# Antibody Fv design against an RNA polymerase sigma-70 region 2 domain-containing protein from Phocaeicola

Target sequence (residues cited without a prefix): MDTTDDFDIKDLISELQANSKKAYTQLYNKYSALLYSFVFKLTKSDTLSQDIVQEAFIKIWINRKELSIDISIKSYLFHLVPNLQ

Starting Fv (heavy chain H: and light chain L:, each numbered sequentially): VH: EVQLQQPGPVLVKPGASVRMSCKASGYDFDDNPMNWVKQSHGKSLEWIGIIIEELDYTKYNQKFKGKATLTVDTSSSTAYMELNSLTSEDSAVYYCTRHKILKNGVSAMAYWGQGTSVTVSS VL: DVVLTQTPLSLPVNIGDQASISCKSTKSLVNGGGITSLDWYLQKPGQSPQLLIYLVSNRYSGVPDRFSGSGSGTDFTLKISRVEAEDLGVYYCFQDRFPATFGSGTKLEIK

Predicted structure:
Amino acid sequence: MDTTDDFDIKDLISELQANSKKAYTQLYNKYSALLYSFVFKLTKSDTLSQDIVQEAFIKIWINRKELSIDISIKSYLFHLVPNLQ
Amino acid sequence: EVQLQQPGPVLVKPGASVRMSCKASGYDFDDNPMNWVKQSHGKSLEWIGIIIEELDYTKYNQKFKGKATLTVDTSSSTAYMELNSLTSEDSAVYYCTRHKILKNGVSAMAYWGQGTSVTVSS
Amino acid sequence: DVVLTQTPLSLPVNIGDQASISCKSTKSLVNGGGITSLDWYLQKPGQSPQLLIYLVSNRYSGVPDRFSGSGSGTDFTLKISRVEAEDLGVYYCFQDRFPATFGSGTKLEIK
């Protein structure tokens, strides 16, 4: 069923580029908890981690029209956070 | 090409509020996020915040929380900023600015209004 | 918050001189993908800021090639190879992590 997830992601990116708030919300719901867990392990701060996660999703929205339909949106999202090392 | 129109100078009394507009026009593939920037006389630029109407999202610089309120009227393509409880420290030029999508999958604030000068006088 | 400190604060030059402006950040501006978000703006007298350089070294559309940006991590430089009269104004570096911040500014003055 992993091919269905890949297909859904391409549709999601296309809809995001068409200014869909619904697509943005679906993206957020899909990855926000995973990204938070990653960021929190590095920051050890709930407040800072929530801010970093929010900012990353806002940056995806701002730059949405330049995203490749073939991008790994998960990887792109994780690369948007500050280098916390 | 996106154009941002802001009103001319405003003179206001201490303790009052002022609401200034930023009307967007032109055809562009950029989104609608609007940033606001303050420039006090002879001083650097300060980012006030960003509003993204499509997401019901507003983020303020902590320095301006409680001072500035950002809104958008979609029917008129106009963003607004309201400053409350004005003091002489609020006398400045206020710019609206929008991101332009640039190559390499990034954006930067490339579209700027001409600025609204606010003078708070006793 | 990220603080951007520019040096010098004032830079008097003659037409044709090279100019160099430094911007230093209190925090690294590199993201997890190796992208560094540091922009440069010019504000000419009586005008709104205008974008010159984005992502450290990319010239915005219409910006002459005498402008170049460089740097990494926390240390950045804007260079003007041959100053023209129309280059007069205040130069600001800018970073976009919330809260977004501008540098202290460098006033380029023609002697």

All structures and binding effects described here were predicted by computation, not measured.

## 1. L:N31S

In the starting design, the first baseline, L:N31 of CDR-L1 hydrogen-bonded to the backbone of target H79. With serine in its place, predicted affinity fell.

Serine kept that bond, and L:D96 gained a backbone hydrogen bond to K59. However, L:G33 lost its backbone bond with H79, and H:D31 lost its salt bridge with R64. The shorter side chain may have let the loop shift, though that does not readily explain the heavy-chain loss.

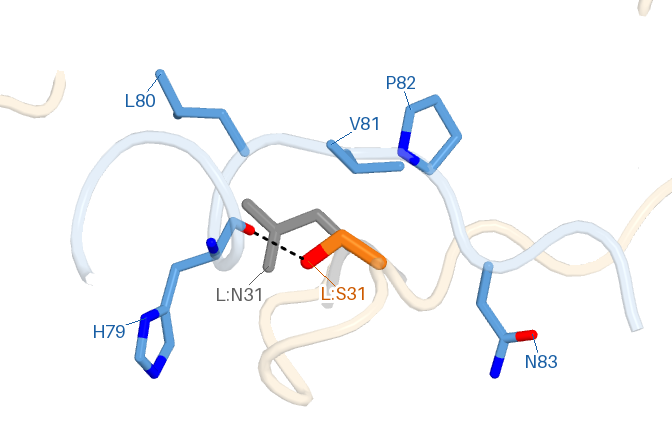
L:N31S beside target residues H79 to N83, with the old side chain in gray, the new one in orange and the target's residues in blue. Only one of the repeated predictions is pictured each time, with dashes for its possible hydrogen bonds; the text counts only contacts that most of the models share.

## 2. L:N31I

The same asparagine, with its bond to the H79 backbone, was changed to isoleucine. This variant underperformed the baseline in silico.

Isoleucine only brushed H79, V81, P82 and N83. H:I52 gained contact with I62 and L:D96 a backbone bond to K59, but the salt bridge from H:D56 to K21 disappeared. The L:G33 bond with H79 was lost again, suggesting that a side chain branched close to the backbone also disturbed the loop.

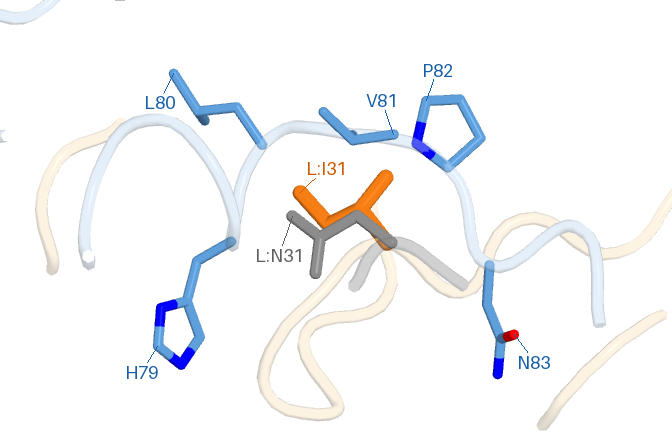
L:N31I with target residues H79 to N83.

## 3. L:N31L

Leucine, nonpolar but similar in shape to asparagine, was next to replace the H79-bonded L:N31. Predicted affinity held level, and the baseline kept asparagine.

Leucine made only glancing contact with K59 and H79 to N83, while L:V30 settled against N83. The side-chain hydrogen bond was gone, but the L:G33 bond survived. Across these substitutions, preserving the loop's backbone pairing appeared to matter more than residue 31's own bond.

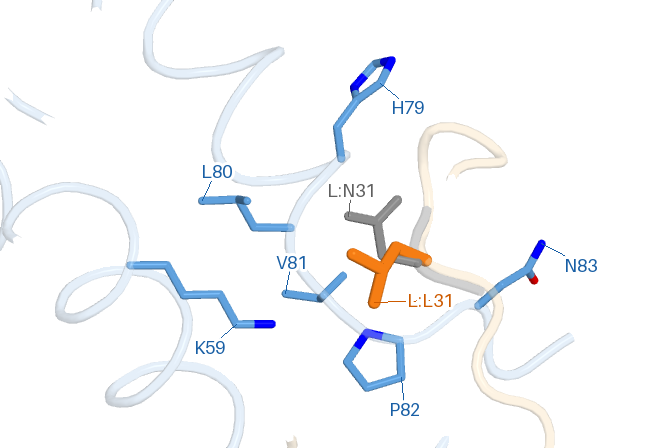
L:N31L with target residues K59 and H79 to N83.

## 4. H:L55Y

H:L55 in CDR-H2 rested against the aromatic side chains of target Y24 and W61. Changing it to tyrosine made predicted affinity fall sharply, and the mutation was dropped.

The variant could not be placed on the target reliably, so its contacts are unknown. A plausible explanation is that a long, rigid ring did not fit the space that leucine filled.

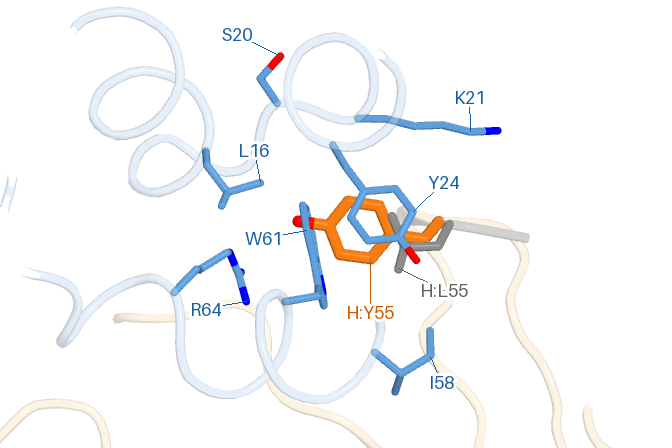
H:L55Y laid onto the baseline's pose, with nearby target residues including K21, Y24, I58 and W61.

## 5. H:H99Q

H:H99 in CDR-H3 lay against target I62 and was replaced by glutamine. The variant performed about as well as the baseline in silico and was not adopted.

Glutamine only grazed I62. H:I52 picked up contact with that residue, while H:S107 lost a hydrogen bond to N63. Histidine's small polar ring may have been contributing little at this hydrophobic spot.

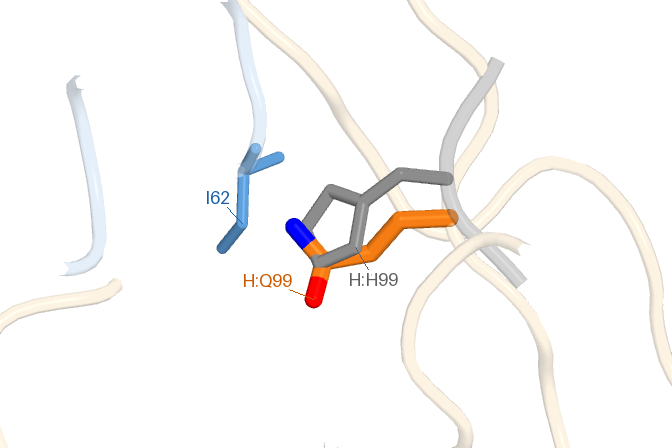
H:H99Q with target residue I62.

## 6. H:H99Y

Tyrosine was then tried in place of the histidine touching I62. Predicted affinity rose, and this variant became the baseline.

Tyrosine leaned on the same target residue, and no contacts changed elsewhere. Its larger, more hydrophobic ring probably covered the isoleucine side chain better than histidine or glutamine could.

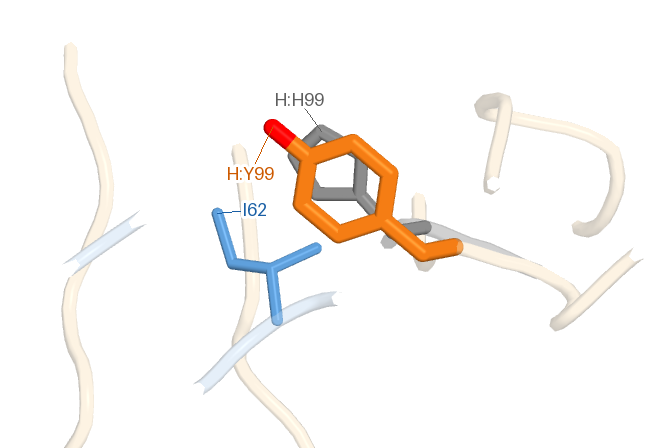
H:H99Y with target residue I62.

## 7. H:I52W

H:I52 in CDR-H2 sat against target I58 and W61. A tryptophan here underperformed by a wide margin in silico, so isoleucine stayed.

No dependable binding arrangement emerged for the variant. The bulky indole probably could not be accommodated against the target helix, where the compact isoleucine had fitted.

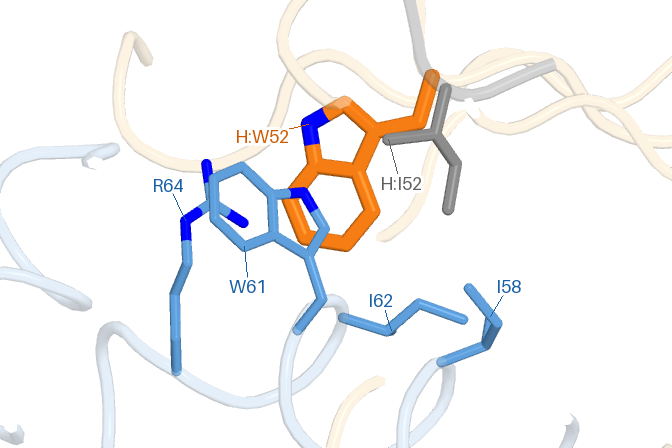
H:I52W laid onto the baseline's pose, with target residues I58, W61, I62 and R64.

## 8. H:I101P

In the baseline, H:I101 of CDR-H3 contacted target K65 and E66. Substituting proline raised predicted affinity, and the mutation was carried forward alongside H:H99Y.

Proline retained those contacts, and H:S107 gained a hydrogen bond to the I62 backbone. Because proline restricts backbone rotation, it may have held CDR-H3 in a shape that suited the target.

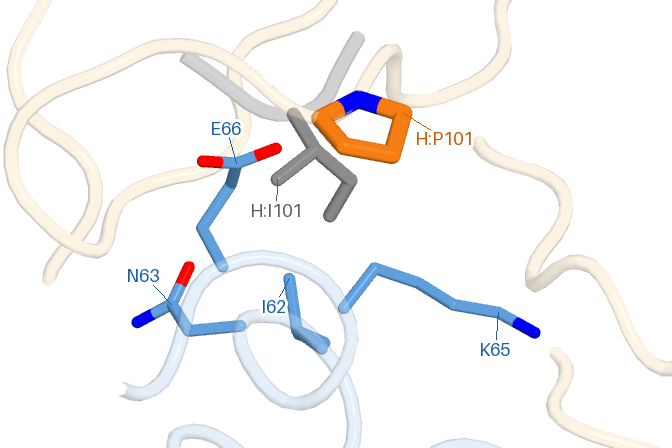
H:I101P with target residues I62, N63, K65 and E66.

## 9. H:S107A

H:S107 in CDR-H3 touched I62, hydrogen-bonded to its backbone, and used its own backbone to bond with N63. Removing the hydroxyl by mutation to alanine left predicted affinity essentially unchanged. The baseline kept serine.

Alanine lost the hydrogen bond to I62 but preserved the other interactions. The hydroxyl therefore seemed dispensable, perhaps because bonding to the target gained it little over bonding to water.

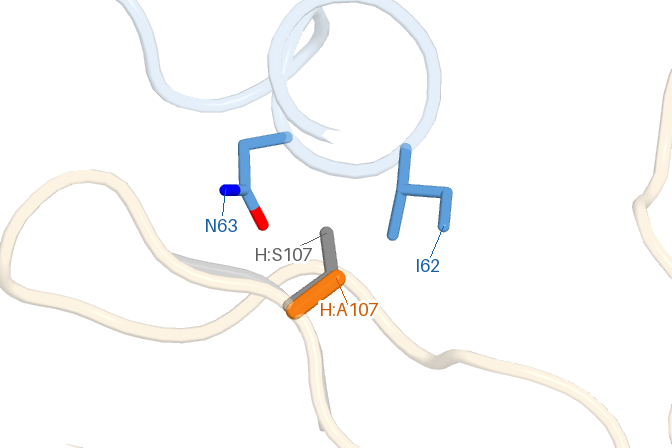
H:S107A with target residues I62 and N63.

## 10. H:L55R

Arginine replaced H:L55, the leucine lying against Y24 and W61. The result was a steep fall in predicted affinity, and leucine was retained.

Arginine found no lasting contact with the target, although H:P33 gained one with I62. A long, charged side chain was probably a poor match for this aromatic patch. Together with the tyrosine result, this suggested a need for a compact, nonpolar residue.

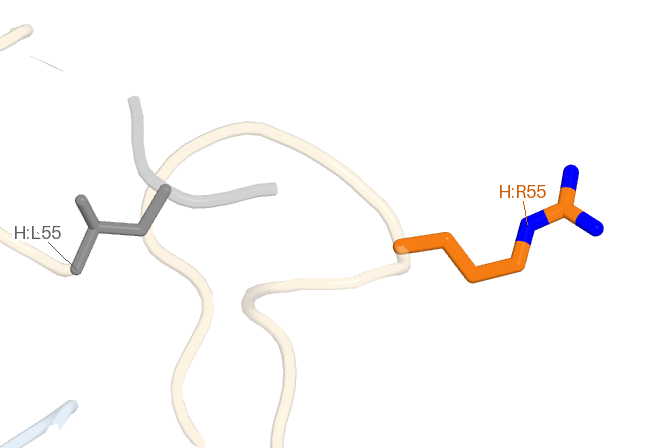
H:L55R with the baseline binder laid onto the variant's pose, where no target residue is close enough to be drawn.

## 11. H:Y99F

H:Y99, whose ring lay against I62, was changed to phenylalanine. The variant matched the baseline in silico, and tyrosine remained.

Phenylalanine kept the I62 contact. H:G105 gained a backbone hydrogen bond to N63, while H:S107 lost its bond to the I62 backbone. The earlier benefit of tyrosine thus probably came from the ring rather than the hydroxyl.

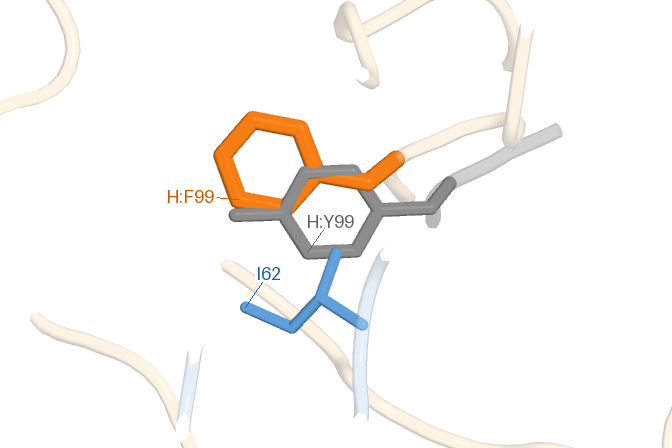
H:Y99F with target residue I62.

## 12. L:G32L

L:G32 in CDR-L1 formed backbone-to-backbone hydrogen bonds with target H79 and V81. With leucine at this position, the variant outperformed the baseline in silico and replaced it.

The backbone bonds persisted, and the new side chain nestled against F38, H79, V81, P82 and N83. Leucine apparently covered a largely hydrophobic surface that glycine had left unused, without disturbing the loop's pairing.

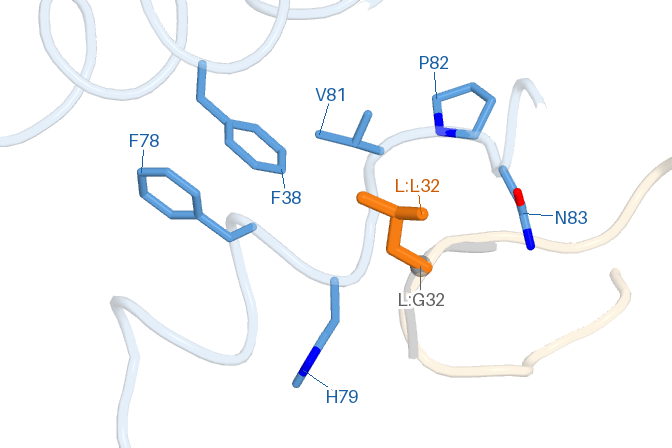
L:G32L with target residues F38, F78, H79, V81, P82 and N83.

## 13. H:I50P

H:I50 in CDR-H2 had only marginal contact with I62. When it was mutated to proline, predicted affinity fell, leaving the baseline as it was.

Proline made no consistent target contact. H:P101 lost K65 and E66, and H:S107 lost its bond to the I62 backbone. New contacts did not compensate: H:D31 bonded through its backbone to R64, H:P33 met I62, and H:K59 formed a salt bridge with D51. Proline may have distorted the strand leading into CDR-H2 and shifted the neighboring loops.

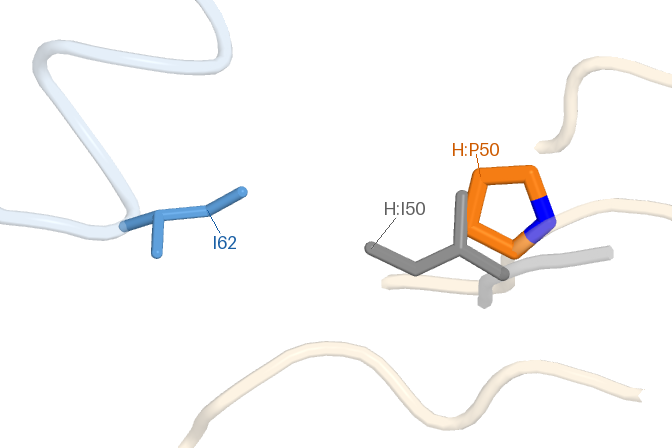
H:I50P with target residue I62.

## 14. H:Y57K

H:Y57 in CDR-H2 lay along target Q54 and I58. Lysine in its place made no appreciable difference to predicted affinity and was not kept.

The lysine contacted Y24 instead. L:F98 gained contact with K59, and H:S107 no longer pressed against I62. These exchanges may have roughly cancelled, suggesting that this position did not require a ring.

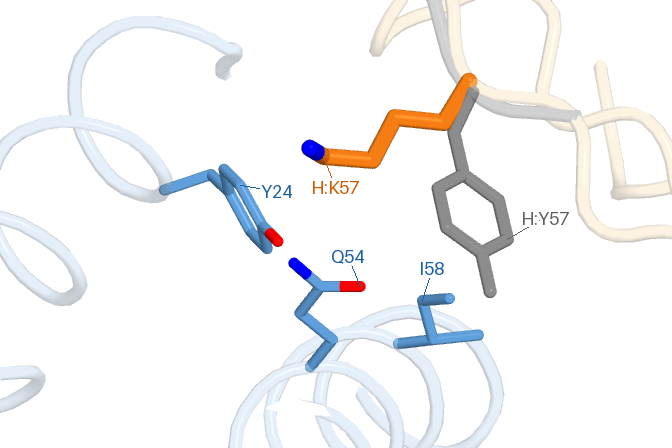
H:Y57K with target residues Y24, Q54 and I58.

## 15. L:D96Y

L:D96 in CDR-L3, salt-bridged to target K59 in the starting design, reached it through a backbone hydrogen bond in the baseline. A tyrosine variant underperformed in silico and was set aside.

Tyrosine had no persistent contact with the target, and L:N31 stopped resting against H79. Replacing a small acidic residue with a bulky neutral one probably removed an attraction to the lysine and may have crowded nearby CDR-L1.

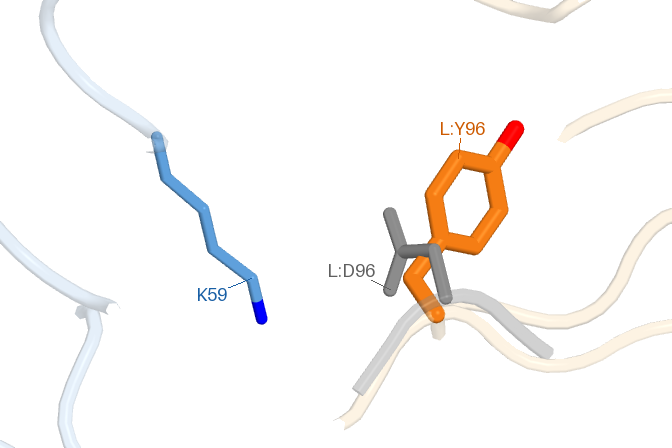
L:D96Y with target residue K59.

## 16. H:S107T

Threonine replaced H:S107, which touched I62 and hydrogen-bonded with both I62 and N63. Predicted affinity was about the same, so serine stayed.

Threonine contacted both residues and kept the backbone bond to N63, while its other hydrogen bond moved from I62 to N63. H:P101 lost contact with K65. As with alanine, the exact small side chain seemed to matter little while the backbone bond held.

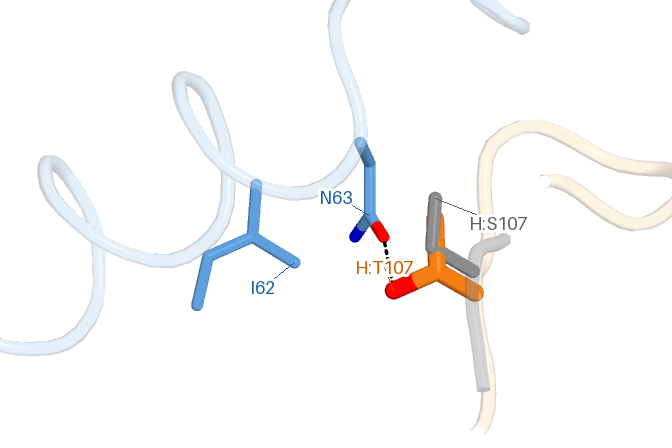
H:S107T with target residues I62 and N63.

## Final design

The best design combined H:H99Y, H:I101P and L:G32L. It far outperformed the starting Fv in silico, and its interface was predicted with confidence.

Final sequence: VH: EVQLQQPGPVLVKPGASVRMSCKASGYDFDDNPMNWVKQSHGKSLEWIGIIIEELDYTKYNQKFKGKATLTVDTSSSTAYMELNSLTSEDSAVYYCTRYKPLKNGVSAMAYWGQGTSVTVSS VL: DVVLTQTPLSLPVNIGDQASISCKSTKSLVNLGGITSLDWYLQKPGQSPQLLIYLVSNRYSGVPDRFSGSGSGTDFTLKISRVEAEDLGVYYCFQDRFPATFGSGTKLEIK

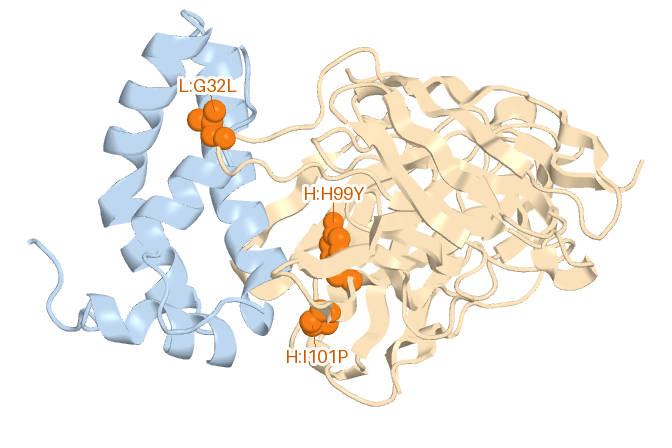
The whole final complex, with the target in pale blue, the binder in pale orange and the side chains that differ from the start as orange spheres.

## What the predictions favored against this target

The heavy chain carried the hydrophobic patch formed by target Y24, I58, W61 and I62. The predictions favored compact aliphatic residues at H:I52 and H:L55, and tyrosine or phenylalanine at H:99 against I62. Proline was preferred to isoleucine at H:101, beside K65 and E66. H:107 accepted serine, alanine or threonine, and H:57 tolerated lysine.

The light chain held the target's H79 to N83 stretch through backbone hydrogen bonds from L:V30, L:L32 and L:G33. The predictions favored leucine over glycine at L:32, reaching toward F38, and asparagine or leucine at L:31. Aspartate was preferred to tyrosine at L:96, near K59. The H:D31 salt bridge with R64 and the contacts of H:E54 with W61, L:R97 with P82, and L:F98 with E55 and I58 were also present, but these residues were never mutated.

The changes most strongly disfavored in the predictions were added bulk at H:52 and added bulk or positive charge at H:55. Proline at H:50, serine or isoleucine at L:31, and tyrosine at L:96 also lowered predicted affinity.